# Side-chain swaps in a nanobody against a Comamonadaceae tail assembly chaperone

This site on a Comamonadaceae tail assembly chaperone poses a mixed chemical problem. Its helices and strands expose nonpolar side chains among charges of both signs, so a binder has to cover greasy surface without leaving buried charges unpaired.

Target sequence: MAQKLKINAKPTFSAPVVLRLAADNGEVQDVPFTAIFRRVKGSEANAMQAQLEARQLKDSELLDKVLAGWEGLEAEDGTPFHFTPENRAAAREDWPTFEAAIVFAYFKHQDAAVVKN

Starting nanobody: DVQLVESGGGLVQPGGSLRLSCAASGFISSLGEMGWFRQAPGKEREFIGAIPLLSGFIYYAVSEKGRFTISRDNSKNTLYLQMNSLRPEDTAVYYCAAEPEFYGVMRPEDVDYWGQGTLVTVSS

The predicted pose of the binder on its target:
Amino acid sequence: MAQKLKINAKPTFSAPVVLRLAADNGEVQDVPFTAIFRRVKGSEANAMQAQLEARQLKDSELLDKVLAGWEGLEAEDGTPFHFTPENRAAAREDWPTFEAAIVFAYFKHQDAAVVKN
Amino acid sequence: DVQLVESGGGLVQPGGSLRLSCAASGFISSLGEMGWFRQAPGKEREFIGAIPLLSGFIYYAVSEKGRFTISRDNSKNTLYLQMNSLRPEDTAVYYCAAEPEFYGVMRPEDVDYWGQGTLVTVSS
């Protein structure tokens, strides 16, 4: 029976996201924040990546499975832009690349063997 | 390394259409995003639109008015730009671009690979 590696691992991990958006003056601005993701087995992550590449899975569907939170986003009034289904849907509607950038960050911060098949 | 080769440019009359192609070769699996830019004489390179290769979501510059359509043939590693209702103002060198990362809107300073460019001239 295989042993298990002793680690202090949480069921989630944090990853930086850099979101580039075009401001009203035409200048592209970086909007950095932190995404919080659920850990899944490497075989499951590989399968989801293959499904995305084959257009058999949408970004939103992947994030439904793995996105557990975010930190560092602000609403217009300077208060936190809370992680809620309503705010996530609004951000997706207003900024078409919002969820794609989060998905990219998810796979970028995976083990290299898991991300590159 | 990655090589990008554009084709399909030429002279076209106002109101006409043109389809540009960008064939990608080399270590294509290292790319996160491909896109199109253009550069008119005396101007900076202007973003047209792009596709993150993992997600396949196509997006366009905010200023894009719906006359241009990006598509990709995964089996041939070819990116297309379909341009309709062309105007003299669309005269420019059109560039294919690629980078290993995806953060949203592409910036010229973040592009790792450029094609040689293909000239589109819209004139009667």
């Amino acid at each position: 029976m295989a042993q298990k590696l002793k680690i202090n691992a949480k069921p989630t991990f944090s990853a930086p996201v850099v979101l580039r958006l075009a401001a009203d003056n035409g200048e592209v601005q970086d909007v950095p924040f932190t995404a919080i993701f659920r850990r899944v087995k490497g075989s499951e992550a590989n399968a989801m990546q293959a499904q995305l590449e084959a257009r058999q899975l949408k970004d939103s569907e992947l994030l439904d499975k793995v996105l557990a939170g975010w930190e560092g986003l602000e609403a217009e009034d300077g208060t936190p832009f809370h992680f809620t289904p309503e705010n996530r849907a609004a951000a997706r509607e207003d900024w078409p690349t919002f969820e794609a950038a989060i998905v990219f960050a998810y796979f970028k911060h995976q083990d290299a063997a898991v991300v590159k098949n | 390394d990655v090589q990008l080769v554009e084709s399909g440019g030429g002279l076209v009359q106002p109101g006409g259409s043109l389809r540009l192609s960008c064939a990608a070769s080399g270590f294509i699996s290292s790319l996160g995003e491909m896109g199109w830019f253009r550069q008119a004489p005396g101007k900076e390179r202007e973003f047209i639109g792009a596709i993150p290769l993992l997600s396949g979501f196509i997006y366009y510059a905010v200023s894009e008015k719906g006359r241009f359509t990006i598509s990709r043939d995964n089996s041939k590693n070819t990116l297309y730009l379909q341009m309709n209702s062309l105007r003299p103002e669309d005269t420019a060198v059109y560039y294919c671009a690629a980078e290993p990362e995806f953060y949203g809107v592409m910036r010229p300073e973040d592009v790792d690979y450029w094609g040689q460019g293909t000239l589109v001239t819209v004139s009667s």

All structures and binding effects described here were calculated, and none was measured. Residues are numbered sequentially along each chain, without an antibody numbering scheme.

## Round 1: S30→D and F102→M

Swapping S30→D in CDR1 and F102→M in CDR3 was predicted to be neutral, so the starting design remained the running best. Methionine covered the same target residues as phenylalanine (T97, A100, A101 and F104), suggesting that a flexible hydrophobe could stand in for the ring. Binder position 30, previously without a steady partner, only grazed target K116.

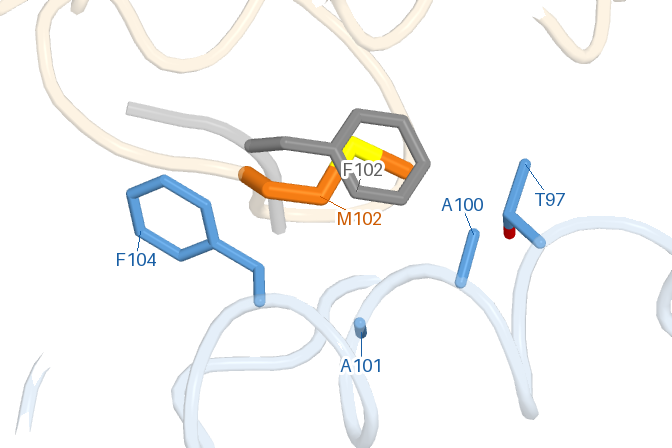
F102→M beside target T97, A100, A101 and F104, with the old side chain gray, the new one orange and target residues blue. Only one of the repeated predictions is pictured each time, with dashes for its possible hydrogen bonds; a bond that most other predictions lack is treated as absent in the text.

## Round 2: L54→G and F57→L

The CDR2 swaps L54→G and F57→L left computed binding about level and were dropped. Glycine gave up leucine's packing against target Q49, L52, E53 and F107, while position 57 moved from target P96 to T97 and A100. A loss and a gain may have cancelled.

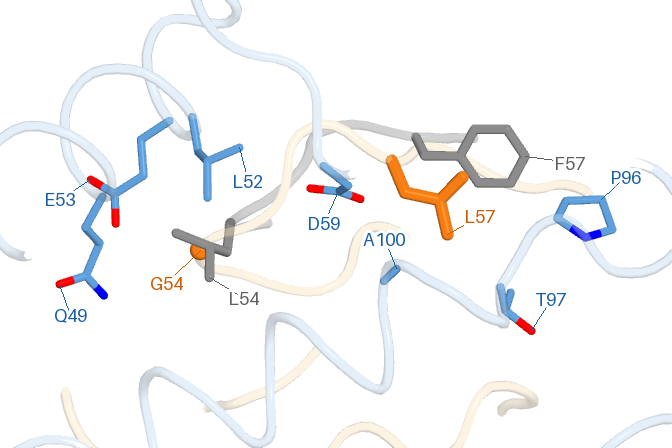
L54→G and F57→L among target Q49, L52, E53, P96, T97 and A100.

## Round 3: P100→L

P100→L in CDR3 was predicted to be neutral and was not kept. Both side chains merely brushed target F104, so leucine probably found little to bury itself against.

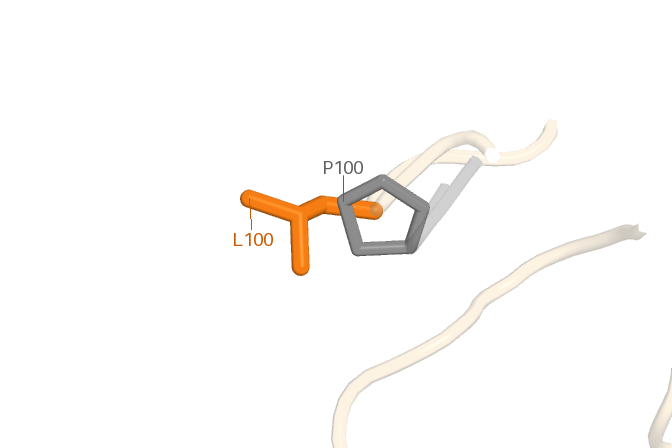
P100→L, with no target residue near enough to draw.

## Round 4: F57→V

With F57→V in CDR2, computed binding went up, making this the running best. Valine lay against target P96 as the ring had, and binder R107 lost its salt bridge to target D30. The smaller hydrophobe may have fitted more easily, but the contacts did not explain the gain.

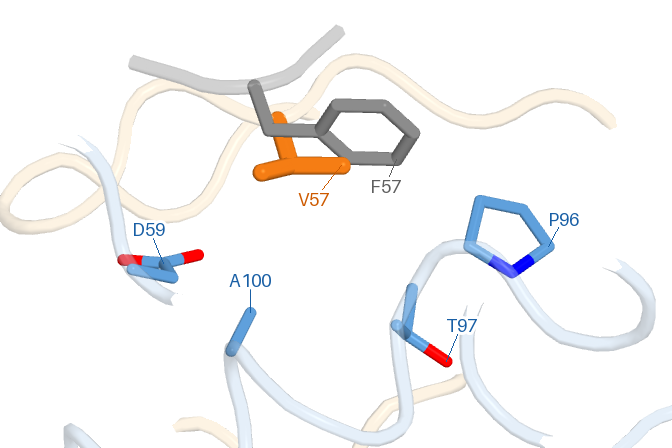
F57→V near target D59, P96, T97 and A100.

## Round 5: L54→V and G56→W

Combining L54→V and G56→W in CDR2 was expected to hurt, and neither was retained. Where glycine had skimmed target R55, tryptophan packed against it and hydrogen-bonded to the target backbone at L52 and E53. Valine, however, traded leucine's packing on target L52, E53 and F107 for glancing contacts, which may have outweighed those additions.

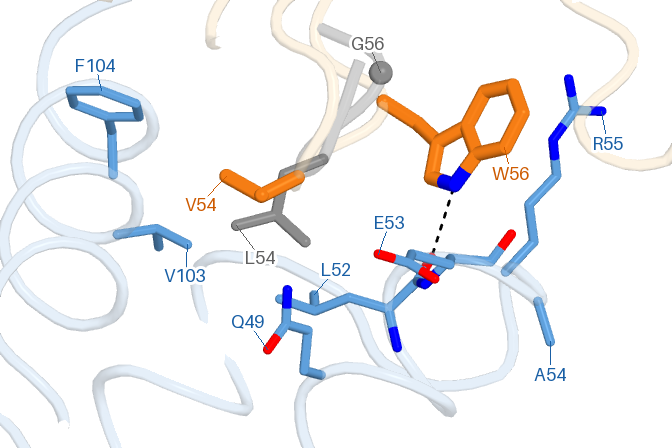
L54→V and G56→W beside target L52, E53, R55, V103 and F104.

## Round 6: P100→K and V105→Y

The design with P100→K and V105→Y in CDR3 was predicted to bind much more tightly and became the running best. Tyrosine kept valine's contacts with target R20 and V28, reached A22 in place of L21, and made a backbone hydrogen bond with R20. Lysine, like proline, hardly met target F104. A broad ring across the target's strands seemed the likelier cause, though the swaps were not separated.

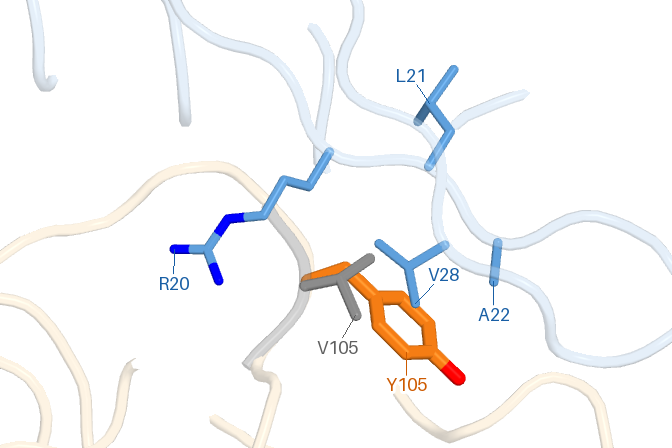
V105→Y with target R20, L21, A22 and V28.

## Round 7: R107→L

R107→L in CDR3 made no real difference to computed binding, so arginine stayed. Leucine still rested on target R20 and V28. It removed both a salt bridge to target D30 and a positive charge close to R20, changes that plausibly offset each other.

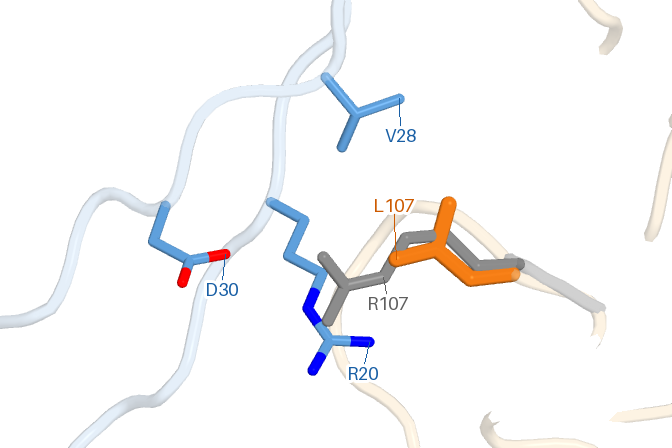
R107→L next to target R20, V28 and D30.

## Round 8: S55→F

S55→F in CDR2 was predicted to be strongly deleterious and was discarded. Serine's hydrogen bond to target D59 gave way to packing on target A100, V103 and F104. Binder L53 and L54 also lost backbone hydrogen bonds to target R55, suggesting that the ring displaced the loop.

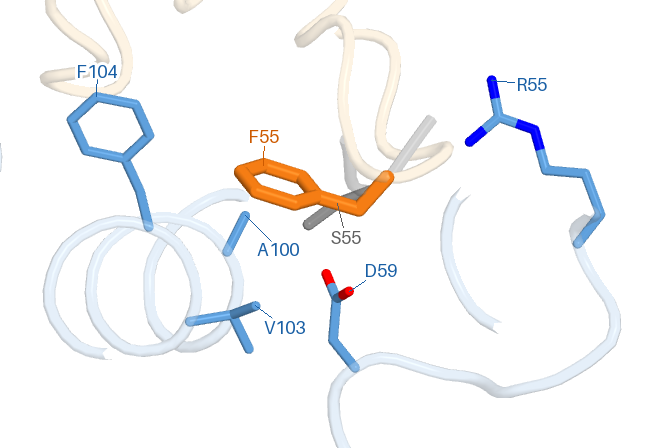
S55→F among target R55, D59, A100, V103 and F104.

## Round 9: F102→H and R107→Y

With F102→H and R107→Y in CDR3, the nanobody was far less likely to bind, by the model, and the running best stood. Phenylalanine had covered the target helix around A100, and arginine had paired with target D30. The variant could not be placed reliably, so a cost from putting polar histidine on that nonpolar patch was only a guess.

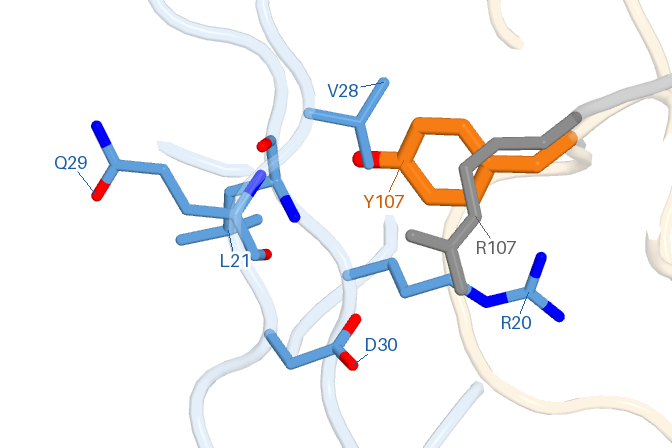
R107→Y near target R20, V28 and D30, with the variant laid onto the earlier design's pose.

## Round 10: F102→W and Y105→F

Computed binding went down sharply with F102→W and Y105→F in CDR3, and both were dropped. The original rings had lain on the target helix around A100 and on target R20, A22 and V28, respectively. No trustworthy complex emerged to show whether tryptophan's bulk or the missing hydroxyl mattered.

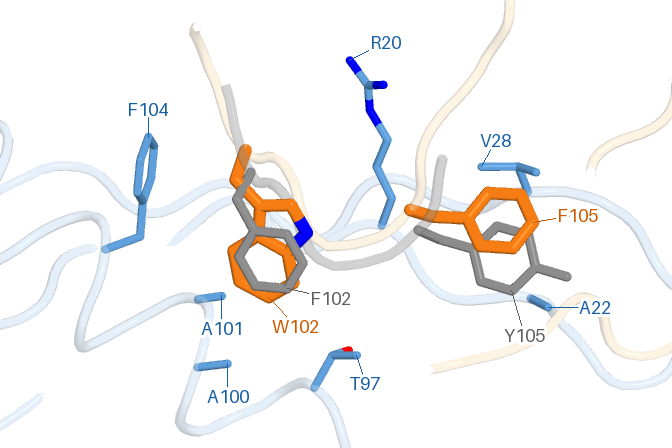
F102→W and Y105→F with target R20, A22, V28, T97, A100, A101 and F104.

## Round 11: P52→S and E101→D

Together, P52→S in CDR2 and E101→D in CDR3 were predicted to be beneficial, and both joined the running best. Position 52 still only grazed target R55, and the shorter acid kept its packing on target F104 and salt bridge with K108. Nearby, binder L54 gained target V103, and binder V57 moved from target P96 to A100. CDR2 may have settled differently, but neither swap could be credited alone.

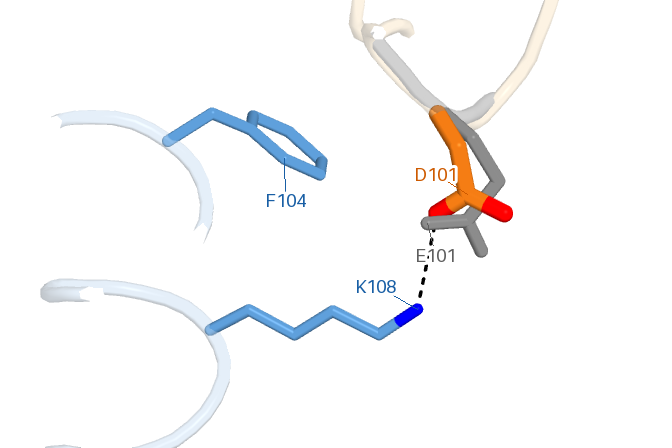
E101→D beside target F104 and K108.

## Round 12: F102→N

F102→N in CDR3 was expected to hurt badly and was not kept. Asparagine hydrogen-bonded to the backbone of target A100 and still met F104, but lost the ring's packing on T97, A100 and A101. Binder E99 also lost its salt bridge to target R20. Given methionine's earlier tolerance, this patch appeared to need nonpolar coverage more than aromaticity.

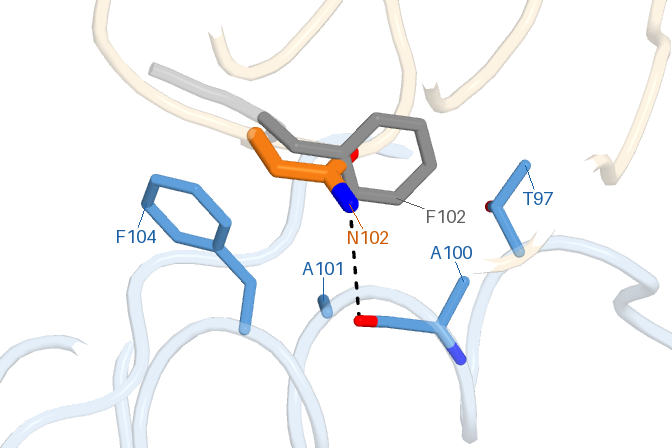
F102→N against target T97, A100, A101 and F104.

## Round 13: L54→V

Carrying L54→V alone, the nanobody was predicted to bind more weakly, so leucine stayed. This CDR2 side chain left target L52, E53 and V103 for F104 and F107. Since glycine had been tolerated alongside F57→L, valine's branching next to the backbone may have mattered more than its smaller size.

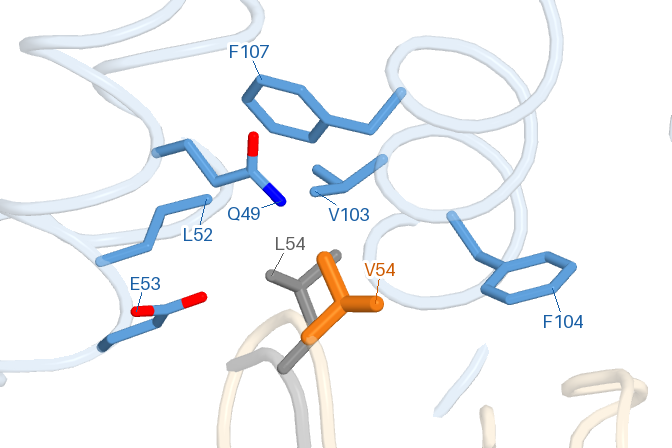
L54→V among target L52, E53, V103, F104 and F107.

## Round 14: L54→F

L54→F sent computed binding steeply down, leaving the running best unchanged. Like valine, the ring abandoned target L52, E53 and V103 for F104 and F107. Having aromatic neighbours apparently did not make up for a shape less suited to this spot.

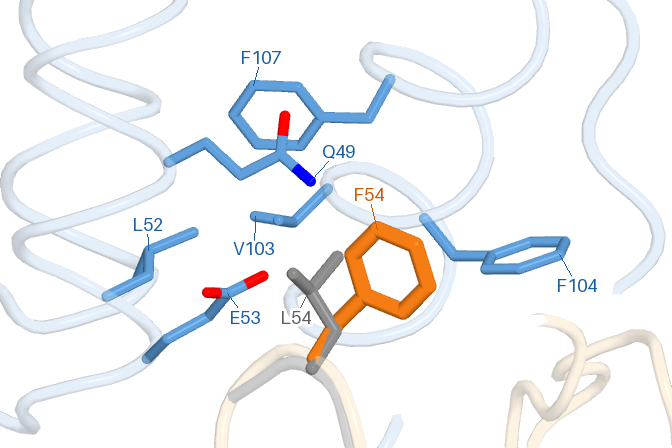
L54→F near target L52, E53, V103, F104 and F107.

## Round 15: D101→E and Y105→V

The CDR3 reversions D101→E and Y105→V were predicted to be deleterious and were set aside. Glutamate made the same contacts as aspartate, whereas valine exchanged target A22 for L21 and lost the backbone hydrogen bond with R20. This again pointed to tyrosine's value without isolating it.

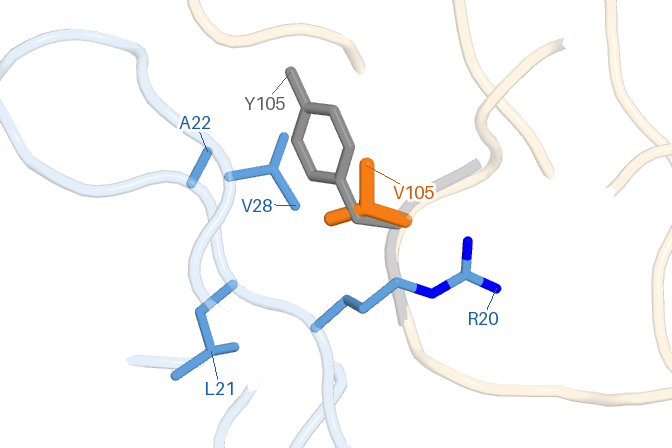
Y105→V beside target R20, L21, A22 and V28.

## Round 16: L54→F and Y105→F

Pairing L54→F in CDR2 with Y105→F in CDR3 made binding much less likely, by the model, and neither was carried forward. Position 54 again shifted to target F104 and F107, while position 105 lost target A22 and the hydrogen bond with R20. L54→F had been very costly alone, so the hydroxyl's contribution remained uncertain.

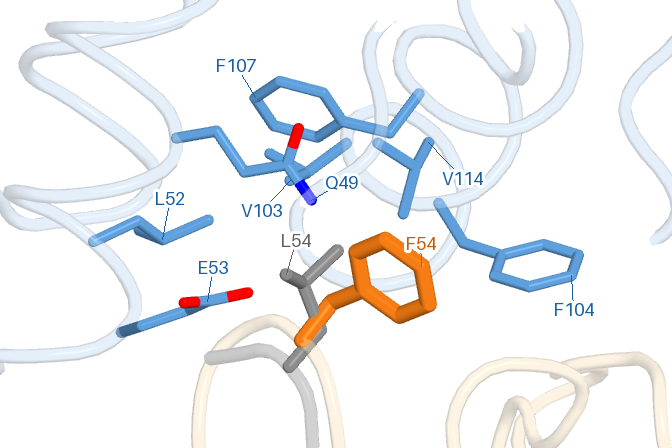
L54→F with target L52, E53, V103, F104, F107 and V114.

## Round 17: S55→F

S55→F, now on the background containing S52 and D101, was predicted to weaken binding greatly and was rejected. The ring packed against target L52, D59, A100, V103 and F104 but could not replace serine's hydrogen bond to D59. Binder L54 and V57 both lost packing, again suggesting a crowded CDR2.

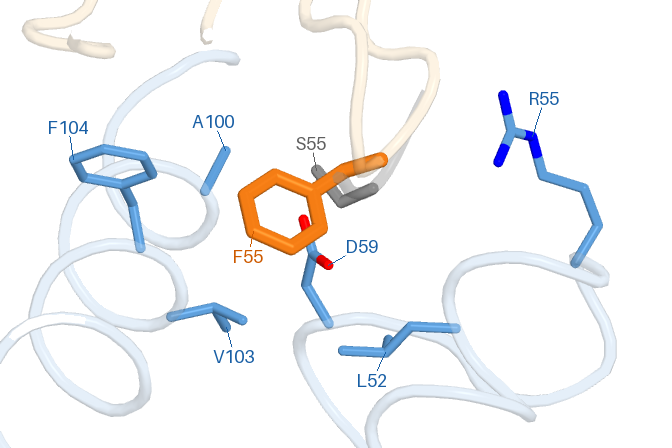
S55→F among target L52, R55, D59, A100, V103 and F104.

## The overall best: P52→S, F57→V, P100→K, E101→D and V105→Y

The design from round 11 finished best. It had a confidently modelled interface and was predicted to bind much more tightly than the starting nanobody.

Final sequence: DVQLVESGGGLVQPGGSLRLSCAASGFISSLGEMGWFRQAPGKEREFIGAISLLSGVIYYAVSEKGRFTISRDNSKNTLYLQMNSLRPEDTAVYYCAAEKDFYGYMRPEDVDYWGQGTLVTVSS

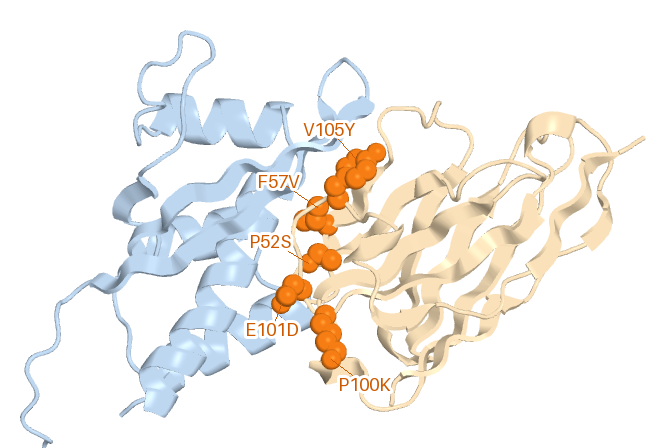
The whole final complex, with the target pale blue, the binder pale orange and side chains that differ from the start as orange spheres.

## What this target wants from a binder

On the target's helices, the predictions favored hydrophobes of particular shapes. Binder F102 covered target T97, A100, A101 and F104, binder L54 sat against target L52, E53 and V103, and a compact valine suited binder position 57. Polar partners flanked them, with binder S55 hydrogen-bonded to target D59 and an acid at binder position 101 paired with target K108.

On the strands, the favored design surrounded target R20. Binder Y103 and Y105 supplied packing and backbone hydrogen bonds, while binder E99 and D110 supplied salt bridges, although of these only position 105 was varied. Binder positions 100 and 107 each tolerated leucine.

The predictions argued against a small polar residue at binder position 102, a bulky ring at 55, and valine or phenylalanine at 54. Histidine and tryptophan at 102 were also suspect, though each was tried only alongside another swap.